# Supplementary Note: Residue substitutions in a two-helix minibinder against a *Bursaphelenchus* globin domain

## Sequences and basis of the comparisons

The target was a globin domain-containing protein from the nematode *Bursaphelenchus*; the sequence used may be one domain of a longer protein.

Target sequence: MVEVRERLLNSLKEHDVAVGPDNEQCGKDFYKYFFTNFPDLRSYFKGAEKYTADDVQKSERFEKQGKRLILACHFLASNADQPDIIKAYAREQVIRHRPFKMQHALWRAFFDVWLGYLASRGNVDEQTKQDWIQVGTVFADECVRYGKEVNIGHD

The binder was a 67-residue minibinder.

Starting design: METKKEKKKRYIELVMELVRETMKEAYKYLDDDDDWEKVEKLLKEFKKEYEKLKKKFKKEDDDDDDY

Co-folded model of the target and the binder:
């Protein structure tokens, strides 16, 4: 509960994934990792379908999108002990992603990518991995449930 | 009169709206000024407003305790 919240926030700090003036690179680093290790998913990023890590590094788009992603993950970590907040955010994210016509499975798949990214920056102990899985499951399951309810996304 | 089910739905919608407005404004501060200090202040205000909502709806729905 509170311990989960504190472990997740400490995990972000320990891996140099922080909300603050020094986070410009960590968000871009996530997308460099993502496009390097999951290149087929670049198809969801119109105009960036063939971006390499160098393209991401030079991209103002992914600098801004990276900052937003890092903030989103900090928001989840900060509210890990409040399931109603996590679920409210999940529903808002489903609505916000309507134009992308995402497969439902991608909501869960994101946290596999996220954990891989964190592990690429340093050791992530098993308790912290399980804490991210727990929060990610609450978030992603609500994304899938709500998306089906309001007909946003597809199988 | 508002039913218990309608009251719970209204709470859920208000929390969702609070989250939406908070994150929308936070993204604006990032996009426009890269102003993490304002973002942090905004997230602290979010928590205060969330606790007020939670307390208000718990008080009105005093037959059940939250965990």
């Amino acid at each position: 509960m509170v311990e989960v919240r504190e472990r997740l926030l400490n995990s972000l700090k320990e891996h140099d994934v922080a909300v603050g003036p020094d986070n410009e690179q960590c968000g871009k680093d996530f997308y460099k990792y993502f496009f390097t290790n999951f290149p087929d998913l670049r198809s969801y990023f119109k105009g960036a379908e063939k971006y390499t890590a160098d393209d991401v590094q030079k991209s103002e788009r992914f600098e801004k999108q990276g900052k937003r992603l890092i903030l989103a993950c900090h928001f989840l970590a900060s509210n890990a002990d409040q399931p109603d907040i996590i679920k409210a955010y999940a529903r808002e994210q489903v609505i916000r992603h309507r134009p992308f016509k995402m497969q439902h499975a991608l909501w869960r798949a994101f946290f596999d990518v996220w954990l891989g990214y964190l592990a690429s920056r340093g050791n992530v102990d098993e308790q912290t991995k399980q804490d991210w899985i727990q929060v990610g499951t609450v978030f992603a399951d609500e994304c899938v449930r709500y998306g089906k309810e309001v007909n946003i996304g597809h199988d | 009169m508002e039913t218990k089910k309608e009251k719970k739905k209204r709470y859920i919608e208000l929390v969702m709206e609070l989250v939406r407005e908070t994150m929308k404004e936070a993204y604006k501060y990032l996009d426009d000024d890269d102003d993490w200090e304002k973002v942090e202040k905004l997230l602290k205000e979010f928590k205060k407003e969330y606790e007020k909502l939670k307390k208000k709806f718990k008080k009105e729905d005093d037959d059940d305790d939250d965990y």

No binding was measured: structures and outcomes alike were computed by a structure prediction model. Each design carried one or two substitutions and was compared with the best design so far.

## The site and the starting interface

The binder laid two helices across a helical face of the target. The middle of this face was largely hydrophobic, formed by the target's L71, F75, I85, A88 and Y89. Charged residues surrounded it: K64, K67 and R68 on one side, R91 and E92 on another, and D84 near Q82.

In binder helix 1, V19, M23 and L30 covered the hydrophobic middle, while Y11 hydrogen-bonded to the target's D84 and D31 formed a salt bridge with its R68. In binder helix 2, V39, L43 and F46 faced the target's L71 and F75. W36 sat at one end of that helix's contact surface, over the target's V19 and G20, and Y50 lay towards the other, by Q82, D84 and I85.

## R20->Q with K54->F

R20, in binder helix 1, lay against the target's E92. K54, late in helix 2, only grazed the target's Q82. With both substitutions, predicted binding was unchanged, and the starting design was kept. Q20 still lay against E92, and F54 made slight contact with D84. Losing the positive charge beside acidic E92 might have been expected to cost something, but the pair showed no net effect, and the two contributions cannot be separated.

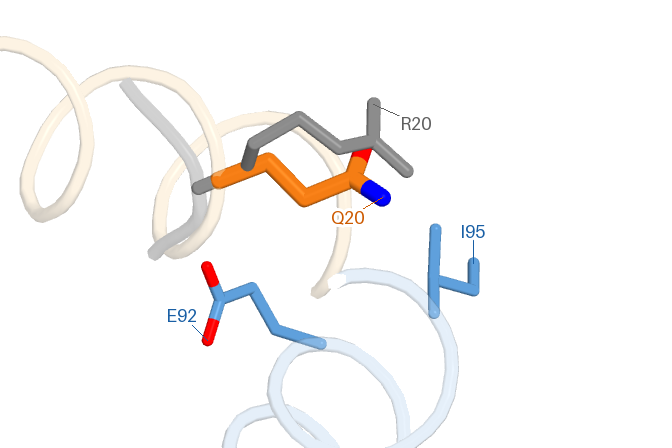
Close-up of R20->Q, with the old side chain in gray, the new one in orange and the target's E92 and I95 in blue. In every panel, a dashed line is a polar contact in that particular model; the description keeps to bonds found in a majority of the models.

## D31->E

D31, near the end of binder helix 1, formed a salt bridge with the target's R68. Lengthening this acid by one carbon left the modelled interaction about as strong as before, so the substitution was not carried forward. E31 lost the salt bridge and came only lightly near the target's K64, while the binder's K47 gained a hydrogen bond to the backbone of S78. The charge was conserved but the pairing was not, which suggests that this one salt bridge carried little of the predicted affinity.

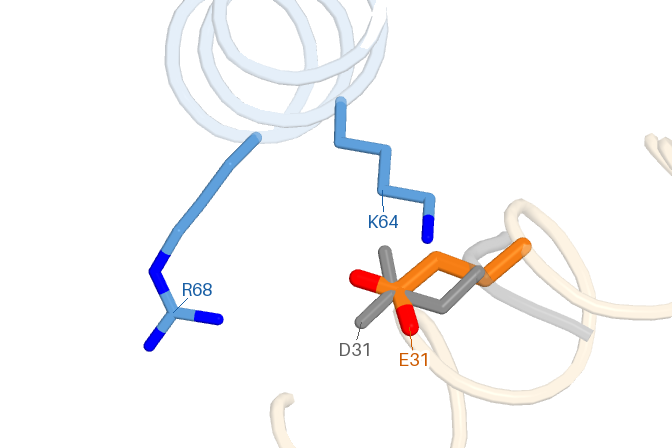
Close-up of D31->E with the target's K64 and R68.

## L30->P with F46->Q

L30, in binder helix 1, rested against the target's K67 and L71. F46, in helix 2, covered F75 and I85. This design came out far behind in the prediction and was dropped. The binder shifted on the target: P30 kept no lasting contact, Q46 touched F75, N79 and I85 only slightly, and the hydrogen bonds from Y11 to D84 and from Y27 to Y89 disappeared. Proline tends to disrupt helices and glutamine is a poor match for a hydrophobic surface, so either change could have contributed; the design does not show which mattered more.

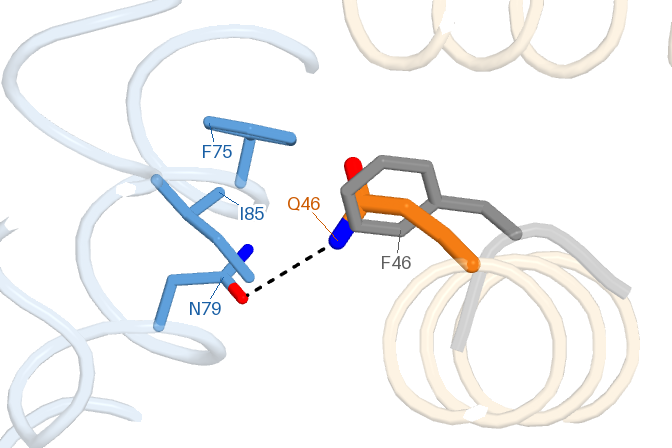
Close-up of F46->Q with the target's F75, N79 and I85.

## Y11->F with Y27->N

Both tyrosines belonged to binder helix 1. Y11 hydrogen-bonded to the target's D84; Y27 lay against R68 and L71 and hydrogen-bonded to Y89. The double substitution neither enhanced nor reduced the expected affinity, and the best design so far stayed in place. F11 merely brushed D84, and N27 kept only R68. Both side chains lost their hydrogen bonds, so those bonds seem to have added little in the model, although K47 gained one to the backbone of the target's S78.

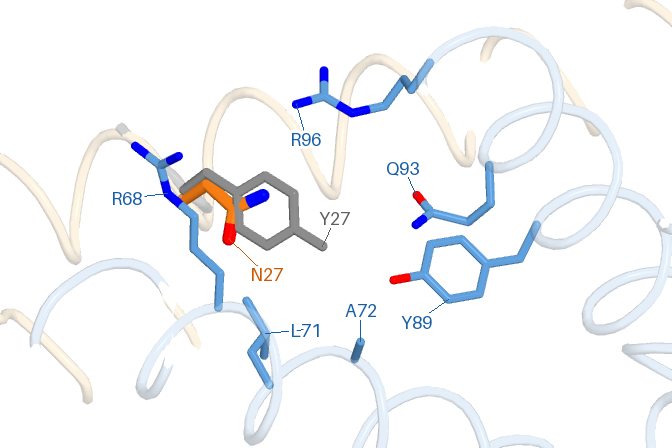
Close-up of Y27->N with the target's R68, L71, A72, Y89, Q93 and R96.

## M23->G with F46->L

M23, midway along binder helix 1, filled space between the target's L71, F75 and Y89. Across from it in helix 2, F46 covered F75 and I85. With both side chains cut back, the modelled interaction became far weaker, and the design was set aside. The model no longer placed the binder reliably, so no new contacts can be described. Glycine removes the whole side chain and also loosens helices, while leucine is smaller than phenylalanine; a loss of hydrophobic filling is a plausible cause, but it cannot be assigned to one position.

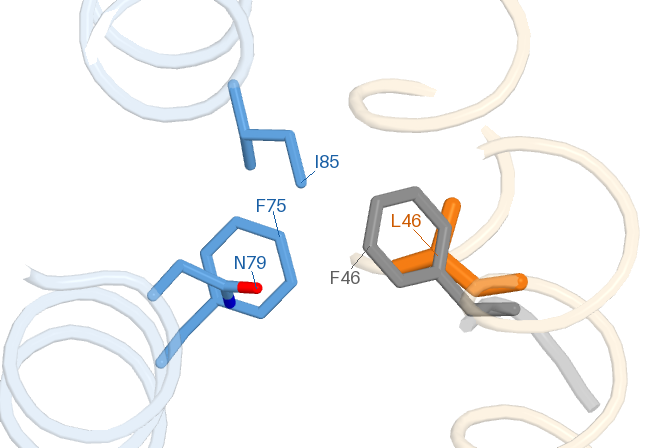
Close-up of F46->L, with the variant laid onto the earlier design's pose, and the target's F75, N79 and I85.

## K54->N

K54 sat near the end of the helix 2 contact surface, where it made slight contact with the target's Q82. Replacing it with the shorter, uncharged asparagine left predicted binding unchanged, and lysine was retained. N54 touched D84 just as lightly. With so little contact before or after, the side chain probably had little influence on this pose.

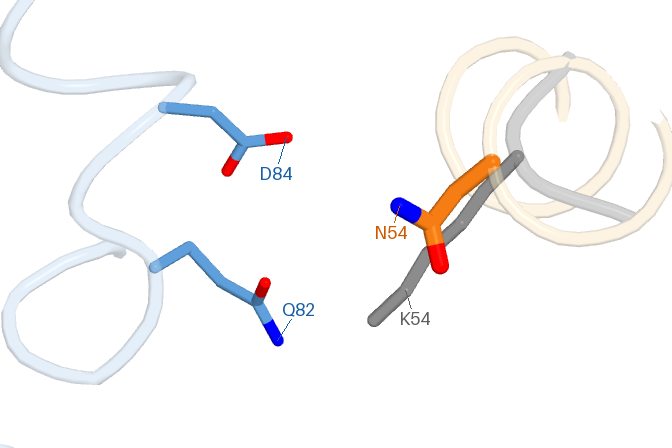
Close-up of K54->N with the target's Q82 and D84.

## M23->F with Y27->F

Here M23, set among the target's L71, F75 and Y89, and Y27, which touched R68 and L71 and hydrogen-bonded to Y89, both became phenylalanine. The design scarcely differed from the best so far in the prediction, and it was not adopted. F23 met the same three target residues as methionine had. F27 kept R68 and L71 but lost the hydrogen bond. Both new side chains were large and hydrophobic, which probably explains how the central contacts survived.

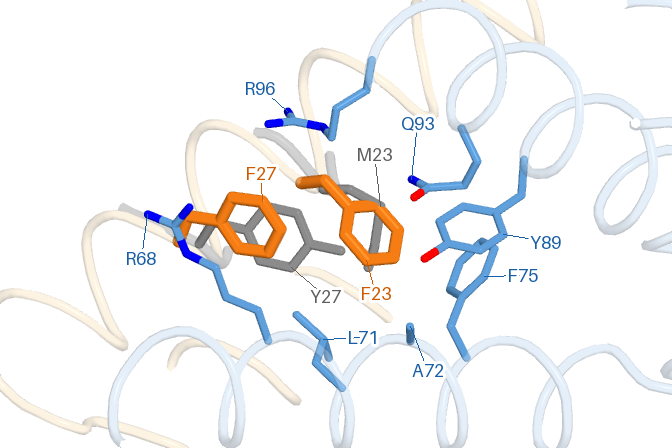
Close-up of Y27->F and M23->F with the target's R68, L71, A72, F75, Y89, Q93 and R96.

## Y11->W with Y50->N

Y11 in binder helix 1 and Y50 in helix 2 both hydrogen-bonded to the target's D84. Y50 also bonded to Q82 and lay over Q82, D84 and I85. Together, the substitutions were expected to reduce affinity, and the earlier design was kept. W11 rested against D84 without a hydrogen bond, and N50 retained only I85. The smaller asparagine gave up much of tyrosine's contact, a likely contributor, though the effect of W11 was not isolated.

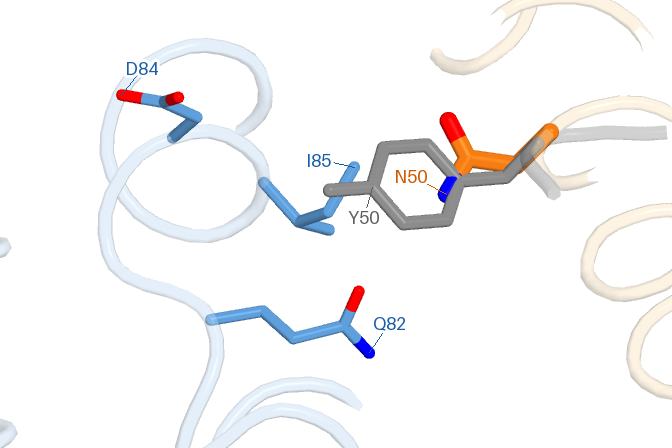
Close-up of Y50->N with the target's Q82, D84 and I85.

## L30->F

L30 contacted the target's K67 and L71 from binder helix 1. As a single substitution, phenylalanine came out behind in the prediction, and leucine stayed. F30 held on to K67 and L71 and even added the target's V19. Elsewhere, however, Y11 lost its hydrogen bond to D84, Y27 lost its bond to Y89, and V39 lost L71. The bulkier ring may have disturbed neighbouring contacts, so that added contact at one position did not help the whole.

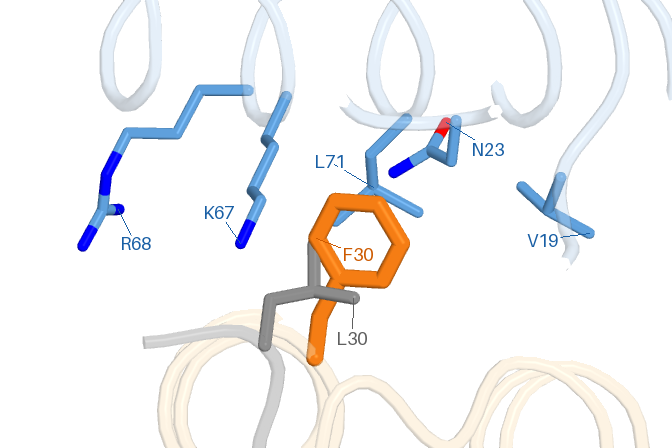
Close-up of L30->F with the target's V19, N23, K67, R68 and L71.

## I12->V

I12, near the start of the helix 1 contact surface, lay at the margin of the target's R91. Removing one carbon made no appreciable difference to predicted binding, and isoleucine was kept. V12 had the same slight contact with R91. The two side chains are similar in shape and equally hydrophobic, consistent with the flat result.

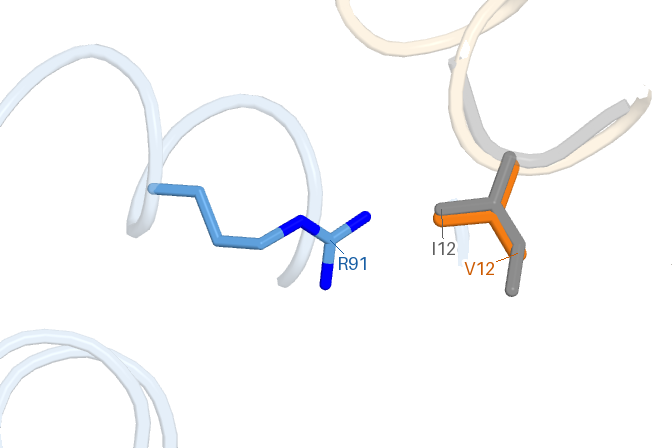
Close-up of I12->V with the target's R91.

## E51->D

E51, in binder helix 2, made only marginal contact with the target's Q82. Shortening it to aspartate left the modelled interaction at the same strength, and the substitution was not carried forward. D51 no longer reached the target in any lasting way. The negative charge was retained and little contact was there to lose, so a neutral outcome is unsurprising.

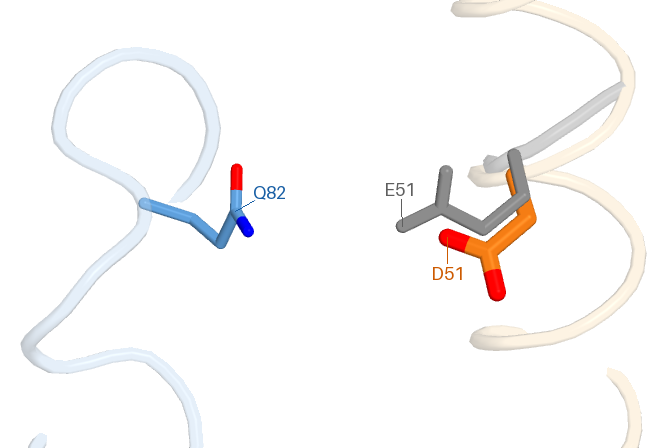
Close-up of E51->D with the target's Q82.

## K28->E with E40->R

Neither K28 in binder helix 1 nor E40 in helix 2 had a lasting contact with the target. Reversing both charges had no clear effect on predicted affinity, and the best design so far remained the reference. E28 and R40 made no lasting contact either. Their distance from the interface is the simplest explanation.

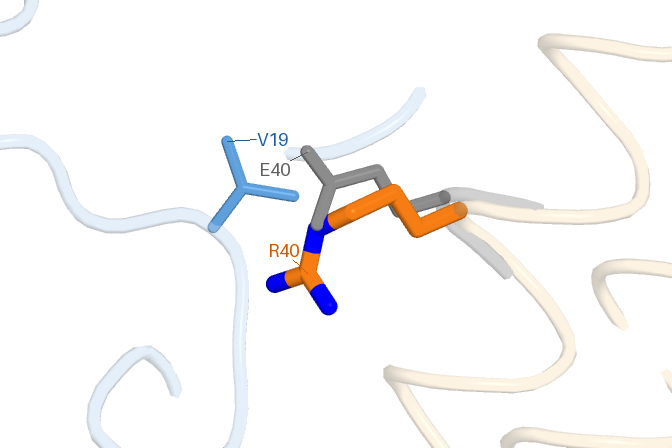
Close-up of E40->R with the target's V19.

## V15->S with V39->M

V15, in binder helix 1, lightly touched the target's D84 and A88. V39, in helix 2, rested against L71. The pair was predicted to weaken binding severely, and both valines were restored. The binder's placement was no longer reliable, so the contacts cannot explain the result directly. Serine puts a polar group where a hydrophobic one had been, which may have mattered, but the contribution of M39 is unknown.

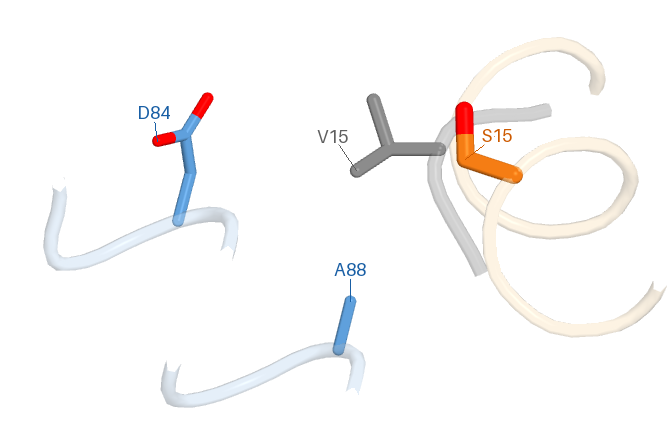
Close-up of V15->S, with the variant laid onto the earlier design's pose, and the target's D84 and A88.

## K9->D with V19->I

K9, early in binder helix 1, had no lasting target contact, while V19, further along, lay against the target's F75 and Y89. This design came out ahead in the prediction, and both substitutions were carried forward. D9 now lightly touched R91, its opposite in charge, and I19 kept F75 and Y89 while adding A88. I12 also gained A88 and R91, although Y27 lost its hydrogen bond to Y89 and V39 lost L71. A larger hydrophobic side chain at 19 suits this surface, but the gain belongs to the pair as tested.

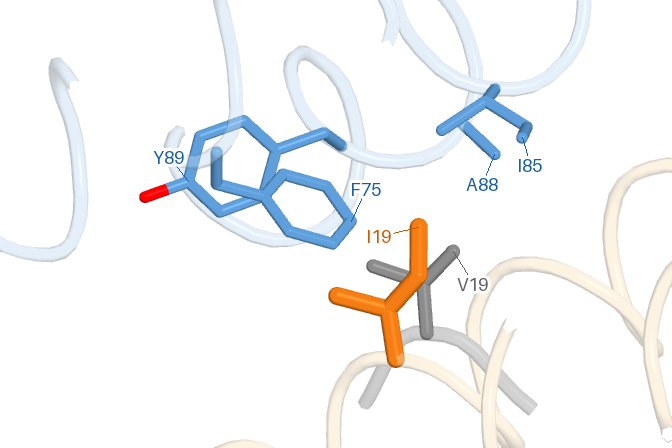
Close-up of V19->I with the target's F75, I85, A88 and Y89.

## W36->N with Y50->K

In the new best design so far, W36 covered the target's V19, G20, N23 and L71 and hydrogen-bonded to the backbone of G20. Y50 hydrogen-bonded to Q82 and lay against Q82 and I85. Both are helix 2 residues. Replacing them together weakened the modelled interaction, and neither substitution was kept. N36 retained only V19, whereas K50 still reached Q82 and I85. The larger contact loss was at 36, where a small polar side chain replaced a broad aromatic one, but the two effects remain joined.

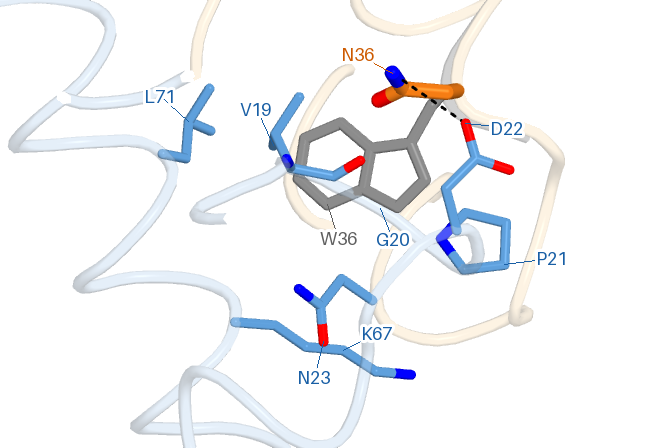
Close-up of W36->N with the target's V19, G20, P21, D22, N23, K67 and L71.

## M23->F

This substitution, seen earlier beside Y27->F, was now made alone in the design carrying D9 and I19. M23 again sat among the target's L71, F75 and Y89. Predicted binding held level, and methionine stayed. F23 met the same three residues, while contacts shifted nearby: V39 regained L71 and Y27 lost it. Either large hydrophobic side chain appears able to fill this space.

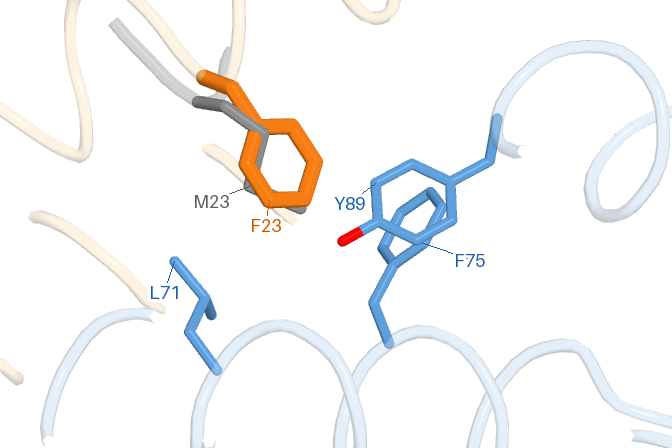
Close-up of M23->F with the target's L71, F75 and Y89.

## W36->Y

W36 covered the target's V19, G20, N23 and L71, with a hydrogen bond to the backbone of G20. With tyrosine there instead, the expected affinity was essentially the same, and tryptophan was retained. Y36 touched V19, G20, P21 and E24 and hydrogen-bonded to E24 and K67, but M23 lost F75 and Y89. A second aromatic residue, with a polar group of its own, seems to have offset the contacts given up.

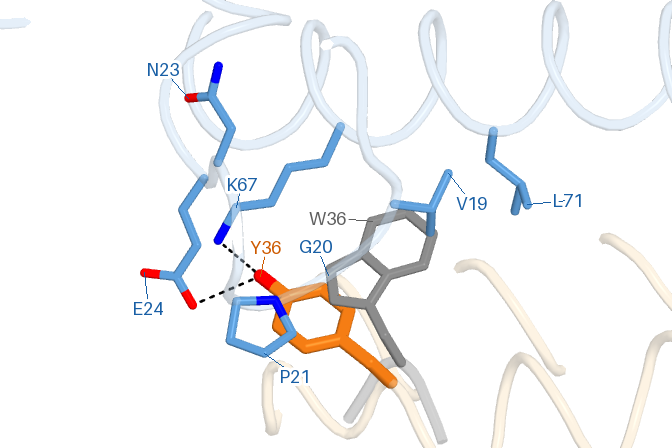
Close-up of W36->Y with the target's V19, G20, P21, N23, E24, K67 and L71.

## M16->R

M16, in binder helix 1, rested against the target's A88 and R91. On its own, arginine here improved predicted binding, and the substitution was carried forward. R16 kept both contacts, added E92 and I95, and formed a salt bridge with E92. Binder E13 also gained a salt bridge with R91, though M23 lost Y89 and D9 came near the like-charged E149. The new pairing of opposite charges with E92 is the likeliest reason for the gain.

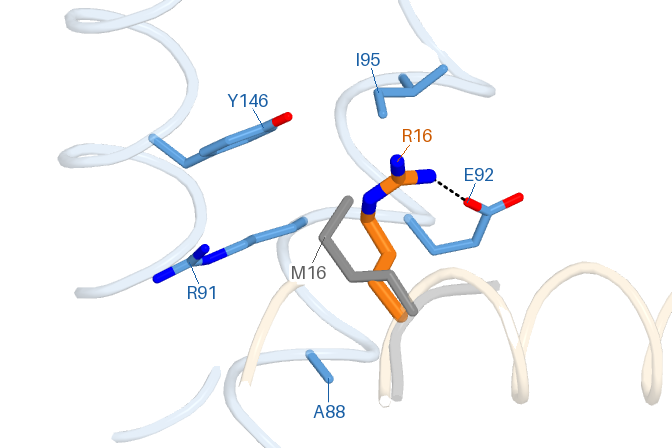
Close-up of M16->R with the target's A88, R91, E92, I95 and Y146.

## Final sequence and complex

The overall best design carried K9->D, M16->R and V19->I, and was predicted to bind better than the starting design.

Final design: METKKEKKDRYIELVRELIRETMKEAYKYLDDDDDWEKVEKLLKEFKKEYEKLKKKFKKEDDDDDDY

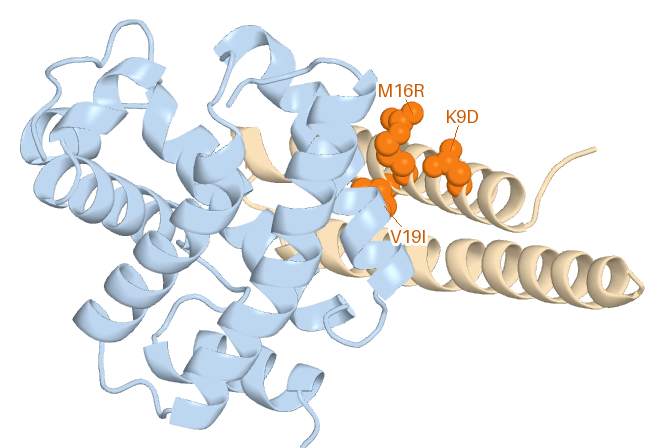
The whole final complex, with the target in pale blue, the binder in pale orange and the side chains that differ from the start as orange spheres.

## What this target wants from a binder

The predictions favor a hydrophobic core across the target's L71, F75, I85, A88 and Y89. Binder position 23 accepts methionine or phenylalanine, and leucine is preferred to phenylalanine at 30. Isoleucine at 19 belongs to a favorable pair. Keeping phenylalanine at 46 and valine at 15 and 39 is prudent, since every change there accompanied a large predicted loss, always alongside another substitution.

Around that core, the predictions favor matching charge. Arginine at 16 suits E92 and has the clearest support, having been changed alone. Aspartate at 9 faces R91, but its own share of the gain is unresolved. An aromatic side chain suits 36, where tryptophan and tyrosine performed alike. Tyrosine at 50 is the safer choice, because both replacements came in weaker pairs.

Several contacts look dispensable in the model: the salt bridge from D31, and the hydrogen bonds from Y11 and Y27. Positions 28, 40, 51 and 54 tolerated the changes tried and offer room for adjustment. The main things to avoid are helix-disrupting residues such as proline or glycine within the contact helices, small or polar replacements in the hydrophobic core, and extra bulk at 30. The first two cautions rest on paired substitutions and so remain provisional.